# Fitting a nanobody to the helical face of a nucleotidyltransferase domain

The starting design is a 115-residue nanobody that sits against a helical stretch of its target, a polymerase beta nucleotidyltransferase domain-containing protein from Candidatus Gribaldobacteria. Nothing here has been measured in a lab: the structures and all changes in binding are computed predictions.

Target sequence, possibly one domain of the protein: MVMNLKINKGKIKEIAQKYNLEMVLLFGSQVNGRTKPDSDIDIAYSAQKLLSTDEKIGLNNELCDLFHKDIVDQVDIRNANPLLLHEISTNSQLLFGKEIDYIKFRTRAFRVFIDSESLFKLKESLIKKRQKFLSEMIYAK

Starting nanobody: QVQLVESGGGLVQAGGSLRLSCAASGFISSDGVWAWYRQAPGKEREWVAAIFTSSDSQKYADSVKGRFTISRDNAKNTVYLQMNSLKPEDTAVYYCYVVQSRNYWGQGTQVTVSA

This is the structural model for those sequences.
């Protein structure tokens, strides 16, 4: 069963204003429609300045209350690795923020991903070559 | 809101050339990116080339560098992929992709390269 999450945009705006967030995105399974009964809520955000540990905890509590969940995974976009940035940029919904800022984010995430892609493919190729070499040593004996 | 239509695919002999076109209907922001992807039978869809609308900078996958060229005609709202020195491993369905506030994909155009 695919569940469409009903989102209170007014409460998202209040939370974003309280924590000085510039952009709030829903991403992951809730956007691509592959939800299961216990699927997590994944939230990415951008803030004007880095949130303190206490602010991150407070934000998480507010998000958990909003979505009626015990667990909400939250990610500061500035701290996401390239693979996570790609996931967020390709499978997300803008909950709060300017559409132009969202487009700029997605364009930057795309550039980072393609600049990193050849390294990811090389790493995968080297792992496969080592696994094949080790397999051939075992079976040759 | 935006529709992408690819054209220019077909059958070509190894060493030959094809030019793919992707025409967009609707607004494309000056801050987006156009890309070509391809999907060979039994494989995952992979990125081929991209052009960034604000800078006109171009990027290519290693497998096509020096053989493929991406270009854009802003007046026609169209992106092209010039494919030269084609190889059988270039055989795939080629998809146009546009990054805006949503993901926009074309229907795909088949490219078949025979030995």
């Amino acid at each position: 069963m695919v569940m469409n999450l009903k989102i209170n945009k007014g409460k998202i705006k209040e939370i974003a204003q309280k924590y000085n967030l510039e952009m709030v995105l829903l991403f992951g399974s809730q956007v691509n429609g592959r939800t299961k009964p216990d699927s997590d809520i994944d939230i990415a955000y951008s803030a004007q300045k880095l949130l303190s540990t206490d602010e991150k905890i407070g934000l998480n509590n507010e998000l958990c209350d909003l979505f009626h969940k015990d667990i909400v995974d939250q990610v500061d976009i500035r701290n996401a690795n390239p693979l996570l940035l790609h996931e967020i940029s390709t499978n997300s919904q803008l909950l709060f923020g300017k559409e132009i800022d969202y487009i700029k984010f997605r364009t930057r995430a795309f550039r980072v991903f393609i600049d990193s892609e050849s390294l990811f493919k090389l790493k995968e190729s080297l792992i496969k070559k080592r696994q094949k070499f080790l397999s051939e040593m075992i079976y040759a004996k | 809101q935006v529709q992408l239509v690819e054209s220019g695919g077909g059958l070509v002999q190894a060493g030959g050339s094809l030019r793919l076109s992707c025409a967009a209907s609707g607004f494309i922001s000056s801050d987006g990116v156009w890309a070509w992807y391809r999907q060979a039978p039994g494989k995952e869809r992979e990125w081929v080339a991209a052009i960034f609308t604000s800078s006109d900078s171009q990027k290519y996958a290693d497998s096509v560098k020096g053989r493929f060229t991406i270009s854009r005609d802003n007046a026609k709202n169209t992106v092209y992929l010039q494919m030269n020195s084609l190889k059988p491993e270039d055989t795939a369905v080629y998809y146009c992709y546009v990054v805006q506030s949503r993901n926009y994909w074309g229907q795909g155009t088949q490219v078949t390269v025979s030995a």

Residues are numbered sequentially along each chain, without an antibody numbering scheme. The target's Phe110 lies at the centre of the interface, surrounded by the binder's Val33, Ala35, Tyr37, Ala50, Phe52 and Tyr97. On one side, the binder's Trp47, Phe52 and Lys59 cover target Ile114, and Lys59 forms a salt bridge with target Asp115. On the other, CDR3 gathers around target Arg106, while Asp31 in CDR1 rests on target Ile100 and Lys104.

## The surroundings of target Arg106 and Phe110

Each candidate is built from the best design so far, the incumbent, and compared with it. The first changes valine 99 to tryptophan and asparagine 103 to tyrosine, and predicted affinity falls sharply. In the incumbent's CDR3, Val99 lies against target Arg106, while Asn103 hydrogen-bonds to that arginine and to the backbone of target Thr90. The candidate cannot be placed reliably, so its contacts are unknown. The large rings may crowd the arginine, though neither can be blamed alone.

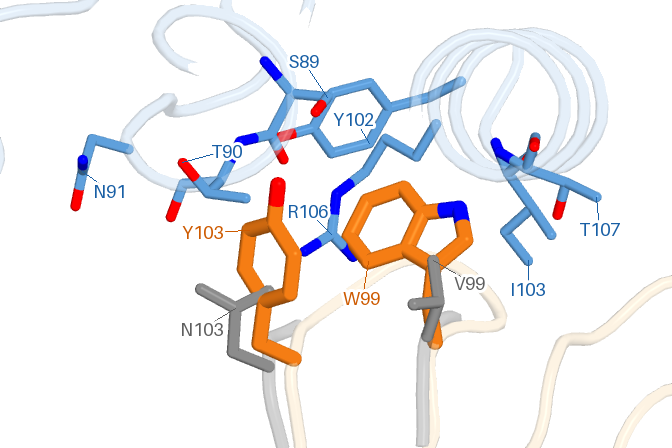
Valine 99 to tryptophan and asparagine 103 to tyrosine, overlaid on the earlier pose near target Thr90 and Arg106, with old side chains gray, new ones orange and target residues blue. Here and below, any dashes link polar atoms that lie close in one sampled model; the description keeps to bonds found in a majority of the models.

Changing alanine 50 to arginine and phenylalanine 52 to leucine, both in CDR2, is predicted to impair binding severely. Ala50 touches target Phe110, and the Phe52 ring spans target Thr107, Phe110, Arg111 and Ile114. No dependable arrangement emerges for the candidate. A long, charged side chain may fit poorly beside Phe110, and leucine may cover less of the helix.

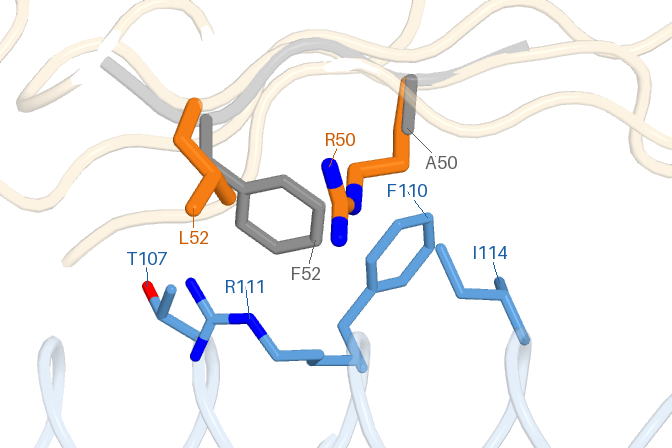
Alanine 50 to arginine and phenylalanine 52 to leucine, overlaid on the earlier pose beside target Phe110, Arg111 and Ile114.

The next candidate pairs glycine 32 to asparagine with tyrosine 97 to histidine, and is predicted to diminish binding greatly. Gly32 in CDR1 only grazes target Ile103 and Thr107, whereas Tyr97 at the base of CDR3 leans on target Phe110. The new contacts are uncertain. The loop may need glycine's flexibility, or the more polar histidine may be a poor neighbour for Phe110.

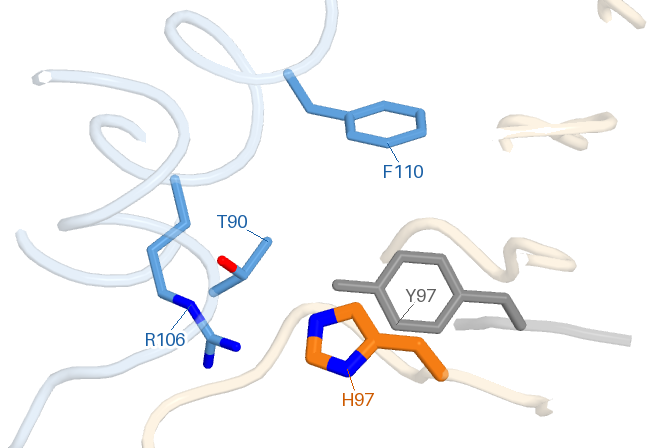
Tyrosine 97 to histidine, with target Thr90, Arg106 and Phe110.

With serine 101 to alanine, predicted affinity falls. This CDR3 serine both touches and hydrogen-bonds to target Glu99. Alanine keeps the touch and adds one with target Tyr102, but has no hydroxyl to offer the carboxylate. The hydrogen bond appears to be worth more than the added packing.

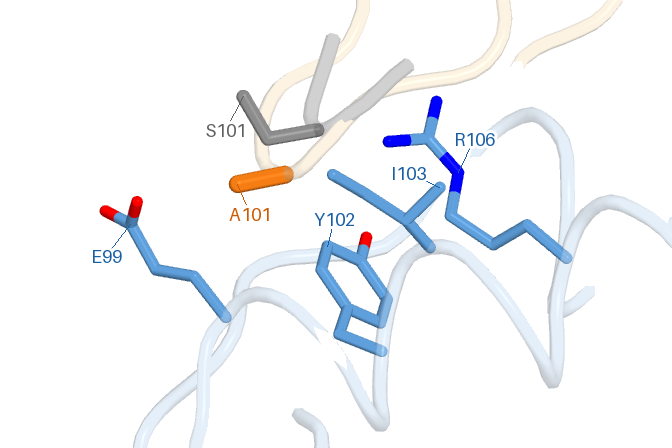
Serine 101 to alanine, beside target Glu99 and Tyr102.

Changing alanine 35 to proline is predicted to impair binding. Ala35, at the end of CDR1, contacts target Phe110, and the proline version has no trustworthy placement. Proline restricts the backbone and removes its amide hydrogen, which could distort the strand beneath this contact.

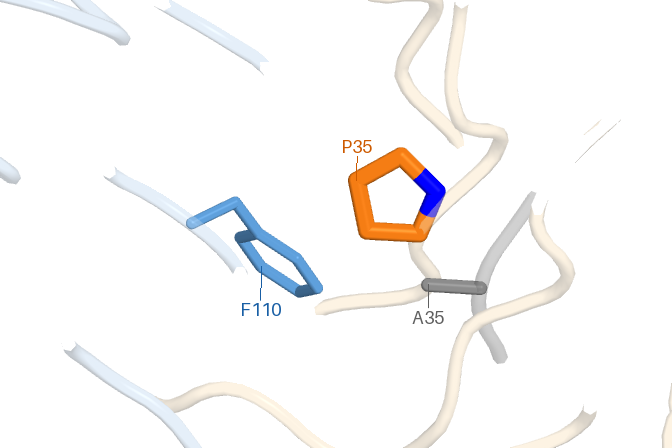
Alanine 35 to proline, next to target Phe110.

Changing valine 99 to leucine is predicted to improve binding. Where valine contacts only target Arg106, leucine also reaches target Phe110. A slightly longer hydrophobic side chain seems to fill the space between them. This candidate becomes the incumbent, and Leu99 is carried forward.

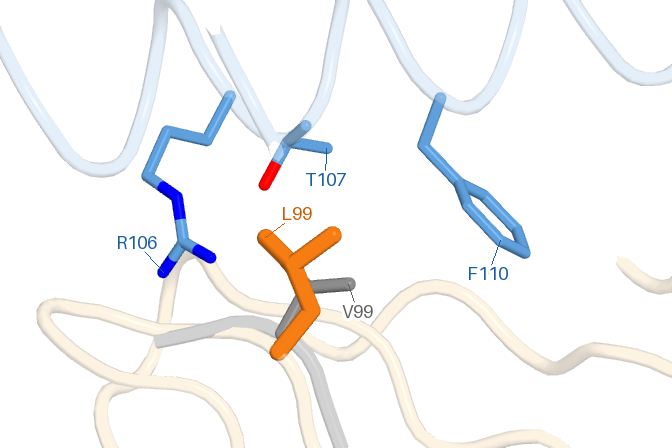
Valine 99 to leucine, among target Arg106, Thr107 and Phe110.

## The CDR1 edge

Serine 29 to asparagine leaves predicted affinity about the same. The serine skims target Ile100 and Ile103, while asparagine settles more fully against Ile103. Meanwhile, a backbone hydrogen bond that the incumbent makes between its Asp31 and target Thr107 disappears. Gain and loss may cancel, and Ser29 stays.

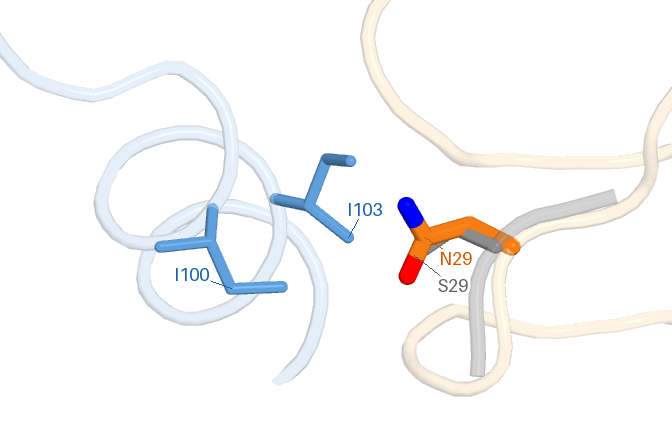
Serine 29 to asparagine, near target Ile100 and Ile103.

Aspartate 31 to tyrosine is predicted to make little difference to binding. The ring rests on target Ile100 and Lys104, as aspartate does, although the backbone hydrogen bond to target Thr107 is lost. This edge apparently has room for bulk without rewarding it, and the replacement is not kept.

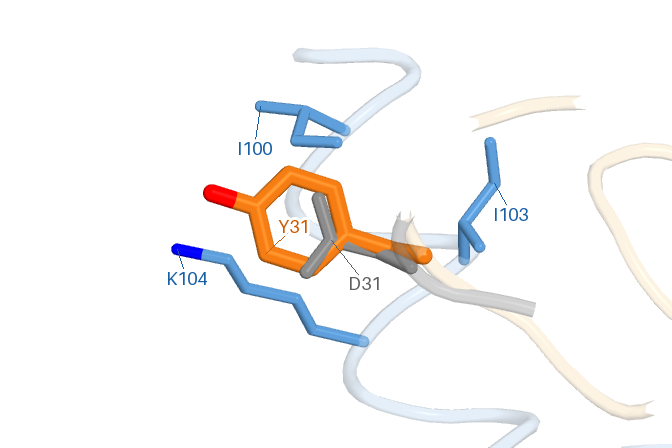
Aspartate 31 to tyrosine, with target Ile100, Ile103 and Lys104.

With aspartate 31 to asparagine, predicted affinity holds roughly level. The neutral residue preserves both the packing and the backbone hydrogen bond, and binder Ser101 gains a backbone hydrogen bond to target Arg106. A negative charge at position 31 therefore seems dispensable, despite the nearby target Lys104. The incumbent retains Asp31.

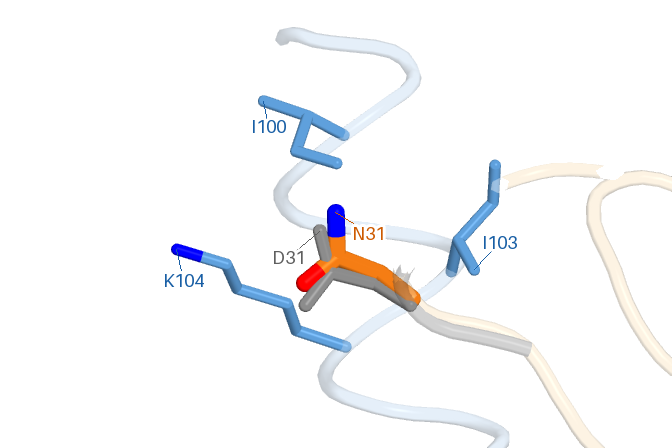
Aspartate 31 to asparagine, with target Ile100, Ile103 and Lys104.

## CDR3 and CDR2 along the helix

Together, tyrosine 97 to phenylalanine and asparagine 103 to phenylalanine are predicted to diminish binding drastically. In this incumbent, Tyr97 only brushes target Arg106, but Asn103 still hydrogen-bonds to it and to the target's Thr90 backbone. The candidate has no reliable fit to inspect. A phenyl ring cannot make those bonds, which is a plausible cause, though losing the hydroxyl at position 97 could also matter.

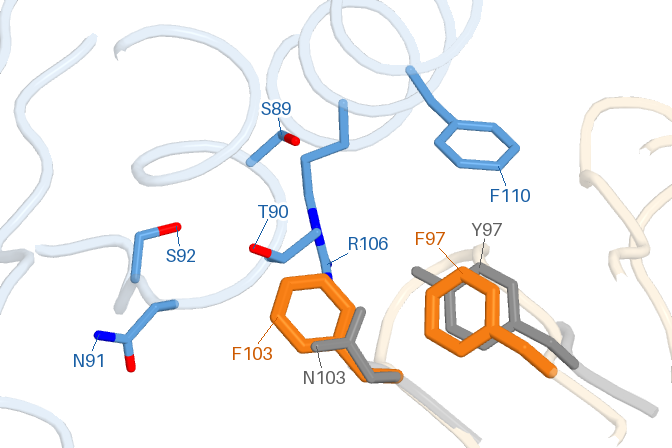
Tyrosine 97 to phenylalanine and asparagine 103 to phenylalanine, near target Thr90, Arg106 and Phe110.

When serine 29 to proline is combined with phenylalanine 52 to histidine, predicted affinity falls steeply. Binder Ser29 hardly meets the target, while Phe52 covers the patch around target Phe110. How the candidate would sit is unclear. Histidine may be too polar for that patch, or proline may bend CDR1 unfavourably.

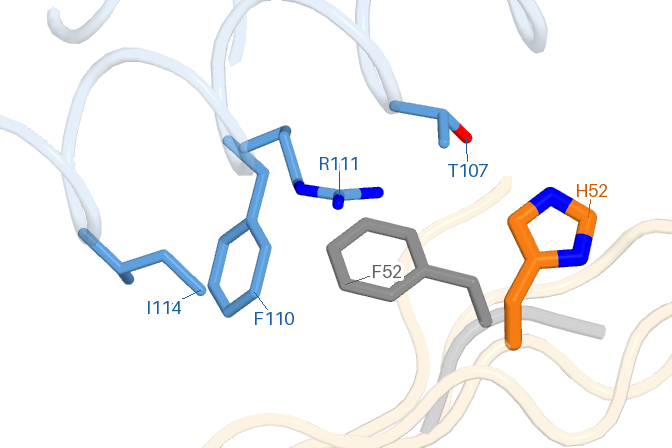
Phenylalanine 52 to histidine, overlaid on the earlier pose against target Thr107, Phe110, Arg111 and Ile114.

Changing leucine 99 to glutamate is predicted to impair binding greatly. Leucine lies against target Arg106 and Phe110, and although glutamate could in principle pair with the arginine, no convincing complex results. The likely problem is burying a charge beside an aromatic ring, where it must give up its surrounding water.

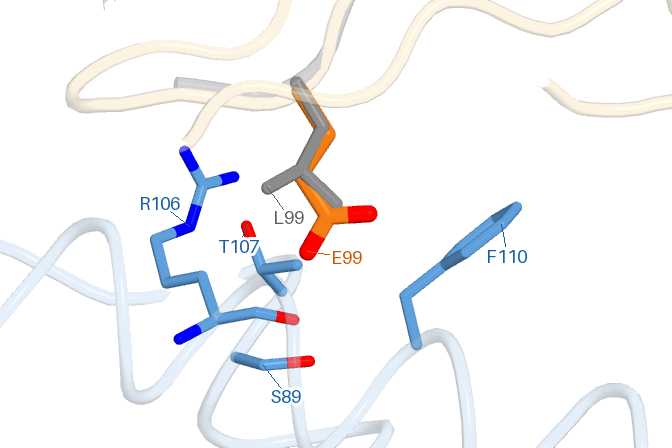
Leucine 99 to glutamate, overlaid on the earlier pose near target Arg106 and Phe110.

Changing asparagine 103 to aspartate is predicted to boost binding. Hydrogen bonds to the target's Thr90 backbone and Arg106 give way to a salt bridge with Arg106. Aspartate is nearly the same shape as asparagine, so it probably adds attraction at an already polar spot without needing more room. Asp103 joins Leu99 in the new incumbent.

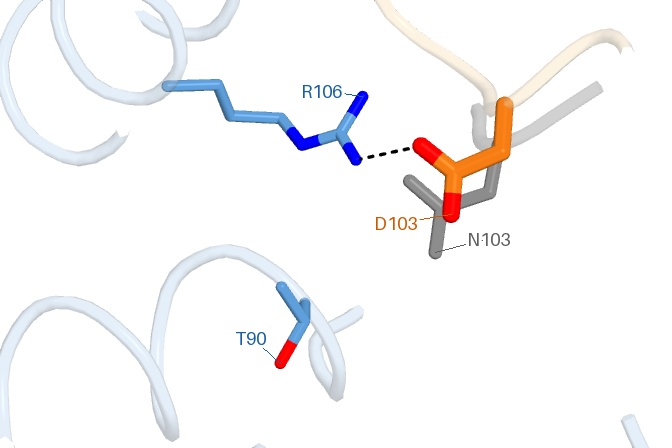
Asparagine 103 to aspartate, beside target Thr90 and Arg106.

## CDR1 and CDR2 together

A candidate carrying aspartate 31 to glutamate and serine 55 to aspartate sees its predicted affinity rise. The longer Glu31 keeps contact with target Ile100 and Lys104 and adds target Ile103. In CDR2, Ser55 lightly touches target Arg111, but Asp55 has no lasting partner. Elsewhere, binder Ser101 picks up contact with target Tyr102. Extra packing may help, as may longer-range attraction to the helix's positive charges, but the two replacements cannot be judged separately. Both are carried forward.

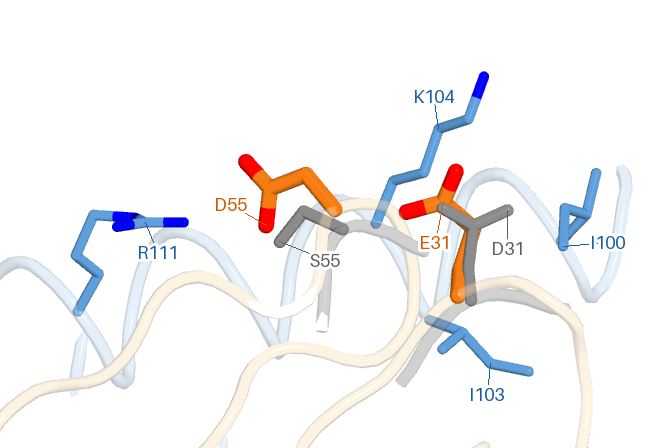
Aspartate 31 to glutamate and serine 55 to aspartate, with target Ile100, Ile103, Lys104 and Arg111.

Glycine 32 to asparagine, combined with phenylalanine 52 to glutamate, is predicted to diminish binding severely. The incumbent's Gly32 makes a backbone hydrogen bond to target Thr107, whereas Asn32 merely grazes that residue and target Ile103. Binder Glu31 also loses its contact with Ile103. Glu52 stays against Thr107 and forms a salt bridge with target Arg111, but gives up the ring's contact with target Phe110. The new charge pair apparently cannot repay the combined losses, and the incumbent stands.

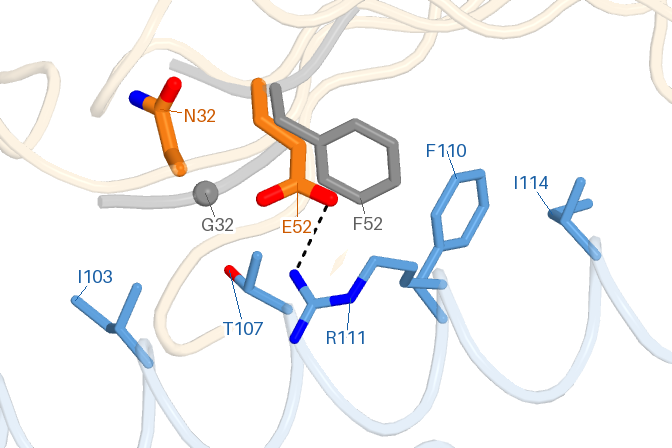
Glycine 32 to asparagine and phenylalanine 52 to glutamate, near target Ile103, Thr107, Phe110 and Arg111.

## The whole interface

The best design overall carries Glu31, Asp55, Leu99 and Asp103. Its predicted binding is much better than that of the starting nanobody, and its interface is modelled with confidence.

Final nanobody: QVQLVESGGGLVQAGGSLRLSCAASGFISSEGVWAWYRQAPGKEREWVAAIFTSDDSQKYADSVKGRFTISRDNAKNTVYLQMNSLKPEDTAVYYCYVLQSRDYWGQGTQVTVSA

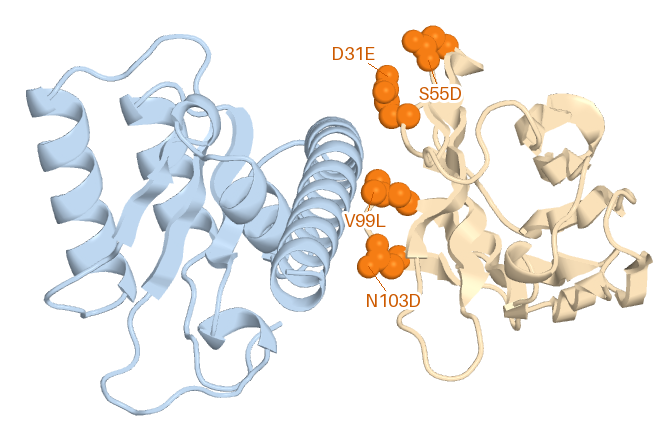
The final complex, with the target pale blue, the binder pale orange and the side chains that differ from the start as orange spheres.

The predictions favor a binder that covers target Phe110 and Ile114 with nonpolar surface and meets the surrounding charges with polar partners. Val33, Trp47, Ala50, Phe52 and Leu99 supply that cover, with leucine preferred to valine or glutamate at position 99. Around them, the favored design has an aspartate at 103 for target Arg106, a serine hydroxyl at 101 for target Glu99, and the original Lys59 for target Asp115. Binder position 31 tolerates varied side chains, and glutamate there is favored in combination with Asp55.

The predictions argue against a negative charge at binder position 99, proline at 35 and removal of the hydroxyl at 101. They also disfavor every candidate that replaces Gly32, Ala50, Phe52 or Tyr97, or puts an aromatic ring at 99 or 103, although those warnings all come from paired replacements. Above all, they favor matching the chemistry to the exact spot: of two binder positions touching the same target arginine, 103 suits an acid and 99 suits a medium-sized hydrophobic side chain.